The site on this SMI1/KNR4 family protein from Nitrospirales posed a problem of mixed chemistry. Its strands and loops presented acidic, basic and aromatic side chains together, so a partner had to cover nonpolar surface while accommodating charges of both signs. The structures and binding outcomes described here were all computed, and none was measured.

Target sequence: MSTLTAHGSFTFSSNTCLPRVYATEGEAVGARPFHTASQQRRLDAIEALLPLPGRYREANWNGEGAAPIPESAIQEARTFLQKLPATFPLPEVTPEPDGYLGLEWYANKWLLYVVSFNGKGALSCSGLMGPDRIYGTRYMDEGIPAEILDNITKVLR

Starting minibinder, 87 residues: MKRAVLYVPLDEKGLIISGSGPESAEKINKLISPEMKEKIREKVKREKLSLDEIFDLILELFPGIADDPDITIKLKDLNEDNKRDRN

Modelled complex:
């Protein structure tokens, strides 16, 4: 039928077909994965938390020979925070003079917990829980170790 | 004022006693002289002190650090960070 040959939509379909076909196979075309408004605010807060002033990328940023904070440590902290359950508050970011990037949950001088990243895969854990002292190295082979979540919870109570 | 943070990392090269930033380092240096830092390092090496023993030593030697609510002490064992299996 001649009027059906005016399916310029067929040309239209070929013009947009490939991107739309890939997106409809289980992903929205040209759309970001859906997040609730609350989830998006938290992701935005993580990205706002992590940029460091440029001096921390330079040697001697504390005046006593502090090692530069590598970008890979910042990326490891980002990954950690993205995996941290949303029921946990975001930490303070604390650059450390040994070149680690620390994430600190702080209540007082004797009640705090820090997870620090060296950009090489180690999670250096340090904490004070009254008379108890916590330190040791962990890895995220299977997500955030439960011990780390438990220790953050102890600071927050 | 921002908290002063005393970092006490220990690795195979020895004990590091340092402040977390310029203001922290200045405050810590007023409380722990360079000579005392070196005496502590020598004792830690000679007696092979653990992080817990180093923490106790700092609290005993420096009541100004121990009693100041605005000074946080962070201990770190960098040797443990280097002990993971390598292949």
């Amino acid at each position: 039928m001649s009027t059906l040959t005016a399916h310029g939509s067929f040309t239209f379909s070929s013009n947009t077909c490939l991107p739309r076909v890939y997106a409809t196979e289980g992903e929205a075309v040209g759309a970001r994965p859906f997040h609730t408004a609350s989830q998006q605010r938290r992701l935005d807060a993580i990205e706002a938390l992590l940029p460091l002033p440029g001096r921390y990328r330079e040697a001697n940023w504390n005046g006593e020979g502090a090692a530069p904070i590598p970008e890979s440590a910042i990326q490891e902290a980002r990954t950690f925070l993205q995996k941290l359950p949303a029921t946990f508050p975001l930490p303070e970011v604390t650059p450390e003079p040994d070149g680690y990037l620390g994430l600190e949950w702080y209540a007082n001088k004797w009640l705090l917990y820090v997870v620090s990243f060296n950009g090489k895969g180690a999670l250096s854990c340090s904490g004070l829980m009254g008379p108890d002292r916590i330190y040791g190295t962990r890895y995220m082979d299977e997500g955030i170790p439960a011990e780390i979540l438990d220790n953050i919870t102890k600071v927050l109570r | 004022m921002k908290r002063a943070v005393l970092y006490v990392p220990l690795d195979e090269k020895g004990l590091i006693i340092s402040g977390s930033g310029p203001e922290s380092a200045e405050k810590i240096n007023k409380l722990i002289s360079p000579e005392m830092k070196e005496k502590i390092r020598e004792k830690v090496k000679r007696e092979k002190l653990s992080l817990d023993e180093i923490f106790d030593l700092i609290l005993e030697l420096f009541p100004g650090i121990a009693d100041d609510p605005d000074i946080t002490i962070k201990l770190k064992d960098l040797n443990e960070d280097n002990k993971r299996d390598r292949n």

Each candidate was built from the best design so far, the incumbent, and compared with it.

## Candidate 1: position 76

Leucine in place of the binder's Lys76 made predicted binding far weaker. From the third strand, the lysine had formed salt bridges with target Glu96 and Asp98 and rested against Ser124. The variant could not be placed reliably on the target, but leucine cannot pair with carboxylates, and the lost charge was a likely cause.

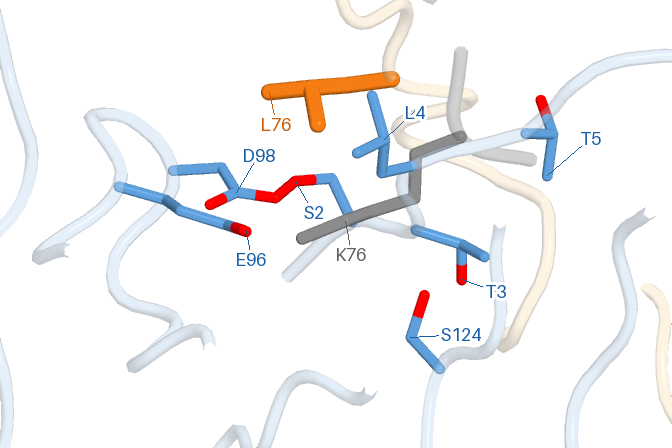
Leucine in place of Lys76 near target Glu96, Asp98 and Ser124, with the old side chain gray, the new one orange and target residues blue. Dashes in these pictures mark polar contacts in a single prediction; the text counts only contacts that most of the models share.

## Candidate 2: position 51

With isoleucine in place of Leu51, predicted binding was much weaker. Both residues lay against target Tyr135 from the third helix, but the binder settled differently. Its Arg3 lost a salt bridge to target Glu92 and its Ser18 lost hydrogen bonds to Asn62 and Glu64, although its Lys74 gained a salt bridge to Glu96. Branching closer to the backbone may have altered how the helix sat.

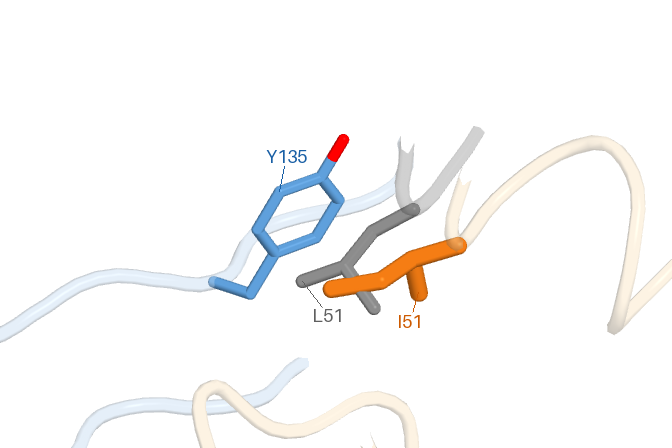
Isoleucine in place of Leu51, beside target Tyr135.

## Candidate 3: position 75

Histidine in place of Leu75 left predicted binding about the same. The backbone of this third-strand leucine had hydrogen-bonded to target Ser126, whereas the histidine leaned on target Tyr135. One interaction may have offset the other, and the starting design remained the incumbent.

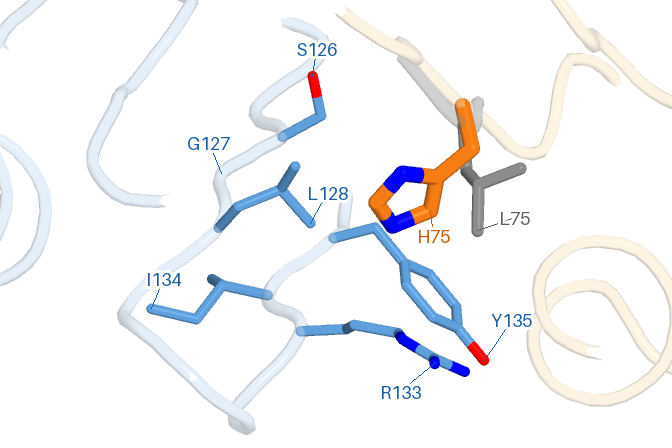
Histidine in place of Leu75, near target Ser126, Leu128 and Tyr135.

## Candidate 4: position 72

Methionine in place of Thr72, also in the third strand, made little difference to predicted binding. Threonine had only grazed target Tyr106 and Leu112. The longer methionine lay against both and against Glu104, and binder Lys74 gained a salt bridge to target Glu96. These added contacts brought no evident benefit, and methionine was not retained.

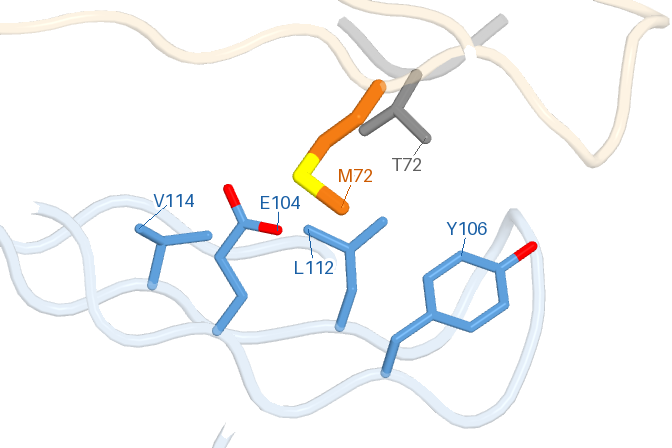
Methionine in place of Thr72, among target Glu104, Tyr106, Leu112 and Val114.

## Candidate 5: position 69

Tryptophan in place of Pro69 weakened predicted binding sharply. The loop proline had only brushed target Tyr106 and Lys109, and tryptophan found no lasting partner. The binder moved, making new contacts with target Tyr56, Pro97 and Tyr135 while its Ser18 and Gly19 gave up their hydrogen bonds to the Asn62/Glu64 loop. Proline's rigidity may have mattered more than its contacts.

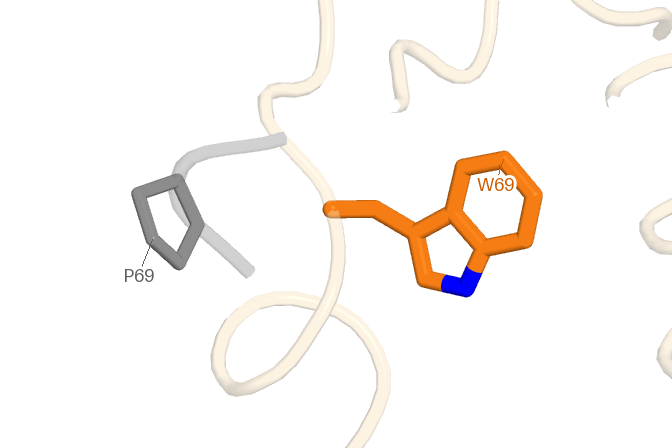
Tryptophan in place of Pro69, with the old binder overlaid on the new pose and no target residue near enough to draw.

## Candidate 6: position 25

Valine in place of Ala25 gave stronger predicted binding. From the first helix, alanine had touched target Glu64, and valine reached Asn62 as well. Binder Pro9 and Ile16 also came against target Asp98, and Ser18 against Pro97, while Lys76 left Ser124. A small gain in nonpolar bulk apparently improved the fit along the loop. This candidate became the incumbent.

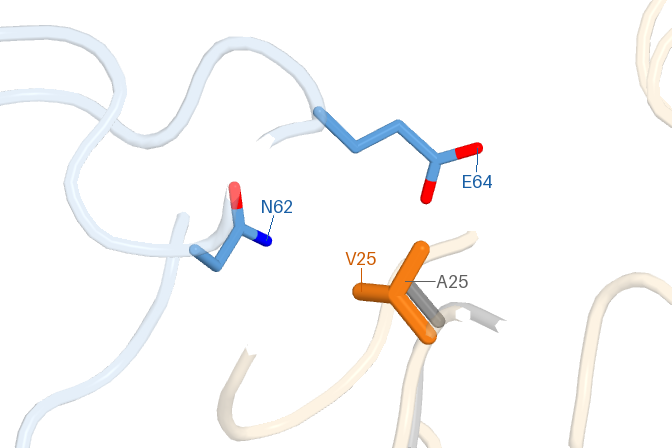
Valine in place of Ala25, beside target Asn62 and Glu64.

## Candidate 7: positions 16, 29 and 83

Leucine in place of Ile16, arginine in place of Asn29 and asparagine in place of Lys83 together made predicted binding weaker. Arg29 turned a hydrogen bond with target Glu64 into a salt bridge. However, position 16 lost target Asp98, as did binder Pro9, and position 83 lost its faint contact with target Tyr139. No single substitution could be blamed, and none was kept.

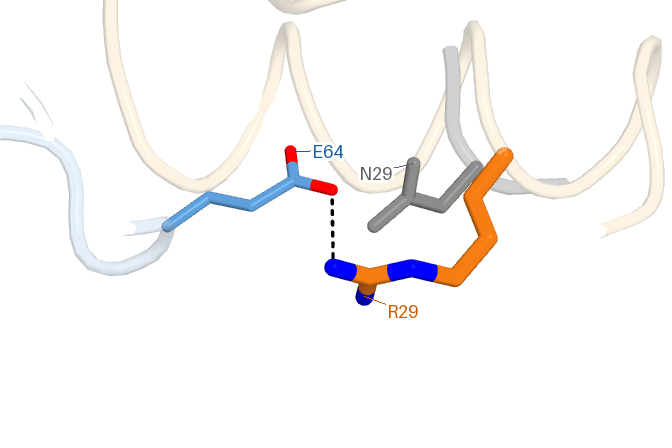
Arginine in place of Asn29, beside target Glu64.

## Candidate 8: positions 25, 37 and 71

With leucine in place of Val25, valine in place of Lys37 and phenylalanine in place of Ile71, predicted binding became far weaker. Leu25 still met target Asn62 and Glu64, and Phe71 preserved the backbone hydrogen bond to target Lys109. Val37, in the second helix, could not replace the lysine's salt bridge to Glu64. Binder Ser18 also lost its hydrogen bond to Glu64, and Ala66 its backbone bond to Lys109. Depriving Glu64 of polar partners plausibly contributed, though the substitutions were not separated.

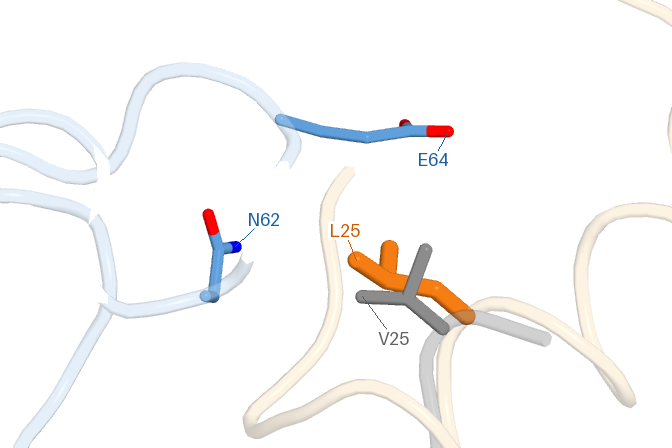
Leucine in place of Val25, beside target Asn62 and Glu64.

## Candidate 9: position 25

Histidine in place of Val25 produced much weaker predicted binding. It touched target Asn62 but no longer Glu64, and nearby binder Pro22 lost Asn62. Binder Pro9 also left target Asp98, while Lys74 gained a salt bridge to Glu96. The larger, polar ring probably fitted this loop less well than compact valine.

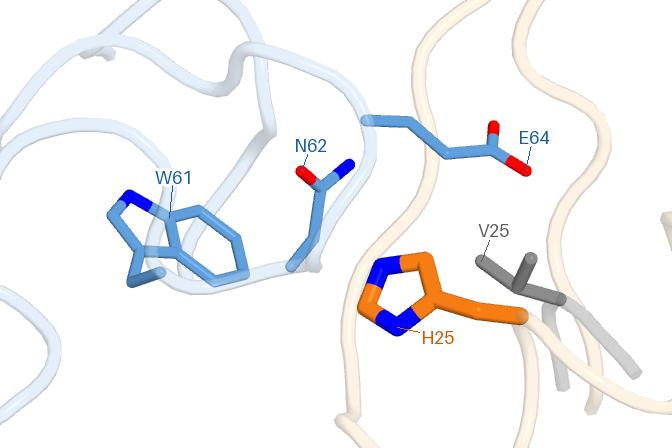
Histidine in place of Val25, near target Trp61, Asn62 and Glu64.

## Candidate 10: positions 67, 68 and 71

Glutamate in place of Asp67, proline in place of Asp68 and glutamate in place of Ile71 left predicted binding far weaker. In the incumbent, Asp67 had skimmed target Lys109, and the backbones of Asp68 and Ile71 had hydrogen-bonded to it. No dependable arrangement of the new complex emerged. Proline's constraint or the added charge may have distorted the segment that cradled Lys109.

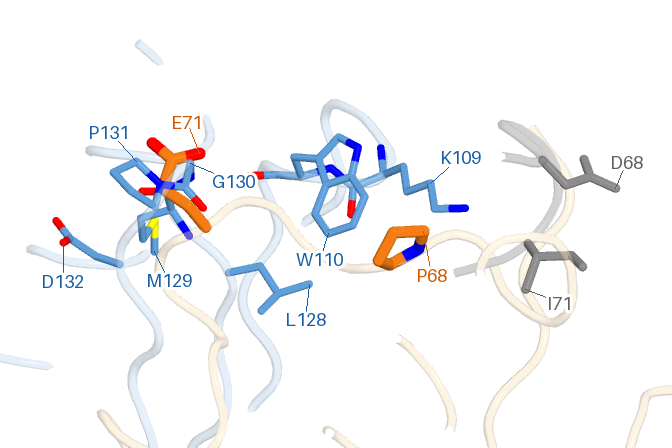
Proline in place of Asp68 and glutamate in place of Ile71, overlaid on the incumbent's pose near target Lys109 and Trp110.

## Candidate 11: positions 16, 19 and 52

Predicted binding was much weaker with phenylalanine in place of Ile16, proline in place of Gly19 and leucine in place of Asp52. Position 16 traded target Asp98 for Pro97, and Pro19 lost glycine's backbone hydrogen bond to target Asn62. Leu52 lay against target Arg133 and Tyr135, but without the aspartate's salt bridge to the former or its hydrogen bonds to both. Nonpolar contact seemed a poor replacement for these bonds, although each substitution's share was unknown.

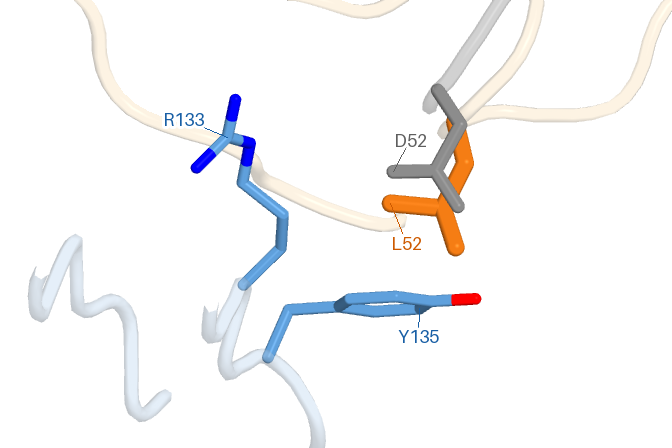
Leucine in place of Asp52, beside target Arg133 and Tyr135.

## Candidate 12: positions 18, 25 and 76

Histidine in place of Ser18, threonine in place of Val25 and arginine in place of Lys76 weakened predicted binding. Arg76 maintained the salt bridges to target Glu96 and Asp98, met Tyr100 and hydrogen-bonded to Ser116. Neither His18 nor Thr25 stayed in touch with the target, whereas their predecessors had both engaged Asn62 and Glu64. Releasing that loop may have been the cost, and arginine's own effect remained unresolved.

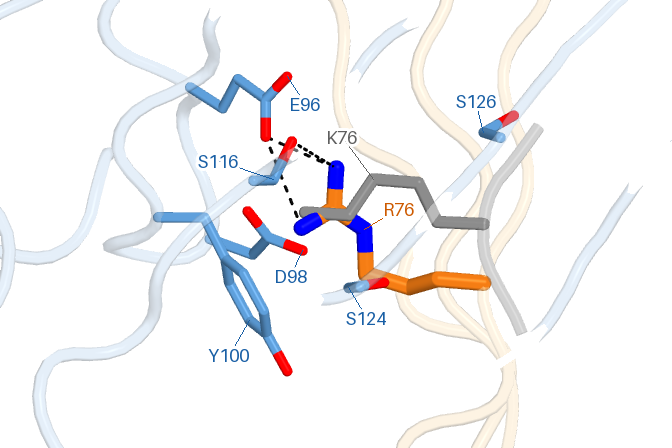
Arginine in place of Lys76, near target Glu96, Asp98, Tyr100 and Ser116.

## Candidate 13: positions 9, 75 and 83

Isoleucine in place of Pro9, proline in place of Leu75 and asparagine in place of Lys83 strengthened predicted binding. In the first strand, Ile9 covered target Pro97 as well as Asp98, and binder Ile16 also reached Pro97. Pro75 kept the backbone hydrogen bond to target Ser126 and nestled against Leu128 and Tyr135. Position 83 moved from grazing target Tyr139 to grazing Tyr135, Gly136 and Arg138. Broader nonpolar contact was a plausible explanation, but the gain belonged to the set, which passed into the new incumbent.

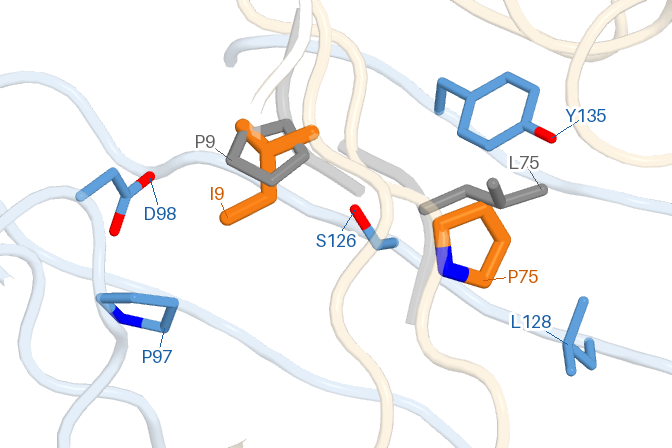
Proline in place of Leu75 and isoleucine in place of Pro9, with target Pro97, Asp98, Ser126, Leu128 and Tyr135.

## Candidate 14: position 59

Methionine in place of Leu59 left predicted binding essentially unchanged. Both side chains rested on target Trp110 from the third helix, suggesting that either could supply the nonpolar surface that suited the indole. The incumbent kept its leucine.

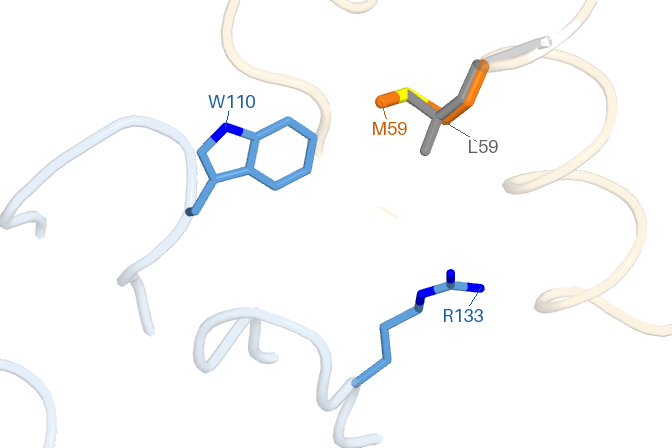
Methionine in place of Leu59, near target Trp110 and Arg133.

## Candidate 15: position 55

Arginine in place of Phe55 made predicted binding far weaker. This third-helix phenylalanine had fitted against target Trp110, Leu128 and Arg133. Arginine still lay on Trp110 but brought its positive charge close to Arg133, and binder Asp52 lost its backbone hydrogen bond to that residue. Repulsion and poorer nonpolar coverage probably acted together.

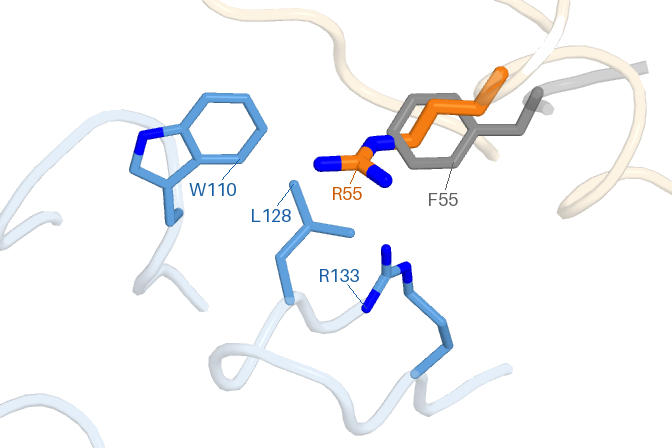
Arginine in place of Phe55, among target Trp110, Leu128 and Arg133.

## Final design and preferences of the site

Candidate 13 was the best overall, combining Val25 with Ile9, Pro75 and Asn83. Its modelled interface was confident, and its predicted binding was far stronger than that of the starting design.

Final sequence: MKRAVLYVILDEKGLIISGSGPESVEKINKLISPEMKEKIREKVKREKLSLDEIFDLILELFPGIADDPDITIKPKDLNEDNNRDRN

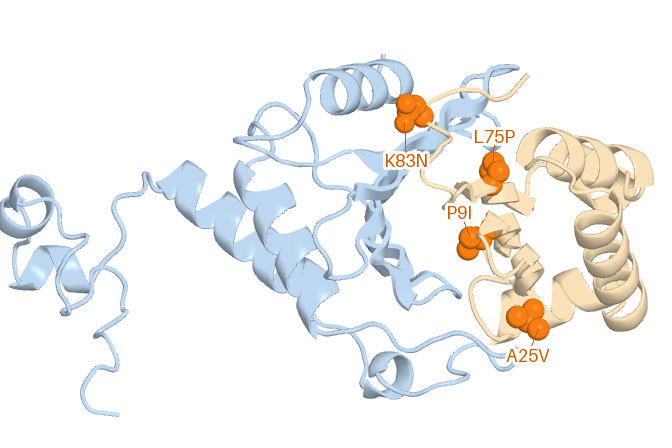
The final complex, with the target pale blue, the binder pale orange and side chains that differ from the start shown as orange spheres.

The predictions favored complementary charges: binder Lys76 at target Glu96 and Asp98, Arg3 and Lys74 at Glu104, Lys37 at Glu64, and Asp52 and Asp56 at Arg133. Of these, only position 76 was tested alone. Nonpolar support came from binder Phe55 at target Trp110 and Leu128, leucine or methionine at 59, and Leu51 at Tyr135. Ile9 over target Pro97 and Pro75 against Leu128 were favored as part of a set.

At the target's Asn62/Glu64 loop, the models favored compact valine at binder position 25, with Ser18 and Gly19 supplying hydrogen bonds. They also favored preserving the binder backbone from Ile65 to Ile71, including Pro69, around target Lys109. The substitutions to avoid, on these predictions, were those that removed the positive charge at 76, introduced one at 55, or placed isoleucine at 51, histidine at 25 or tryptophan at 69.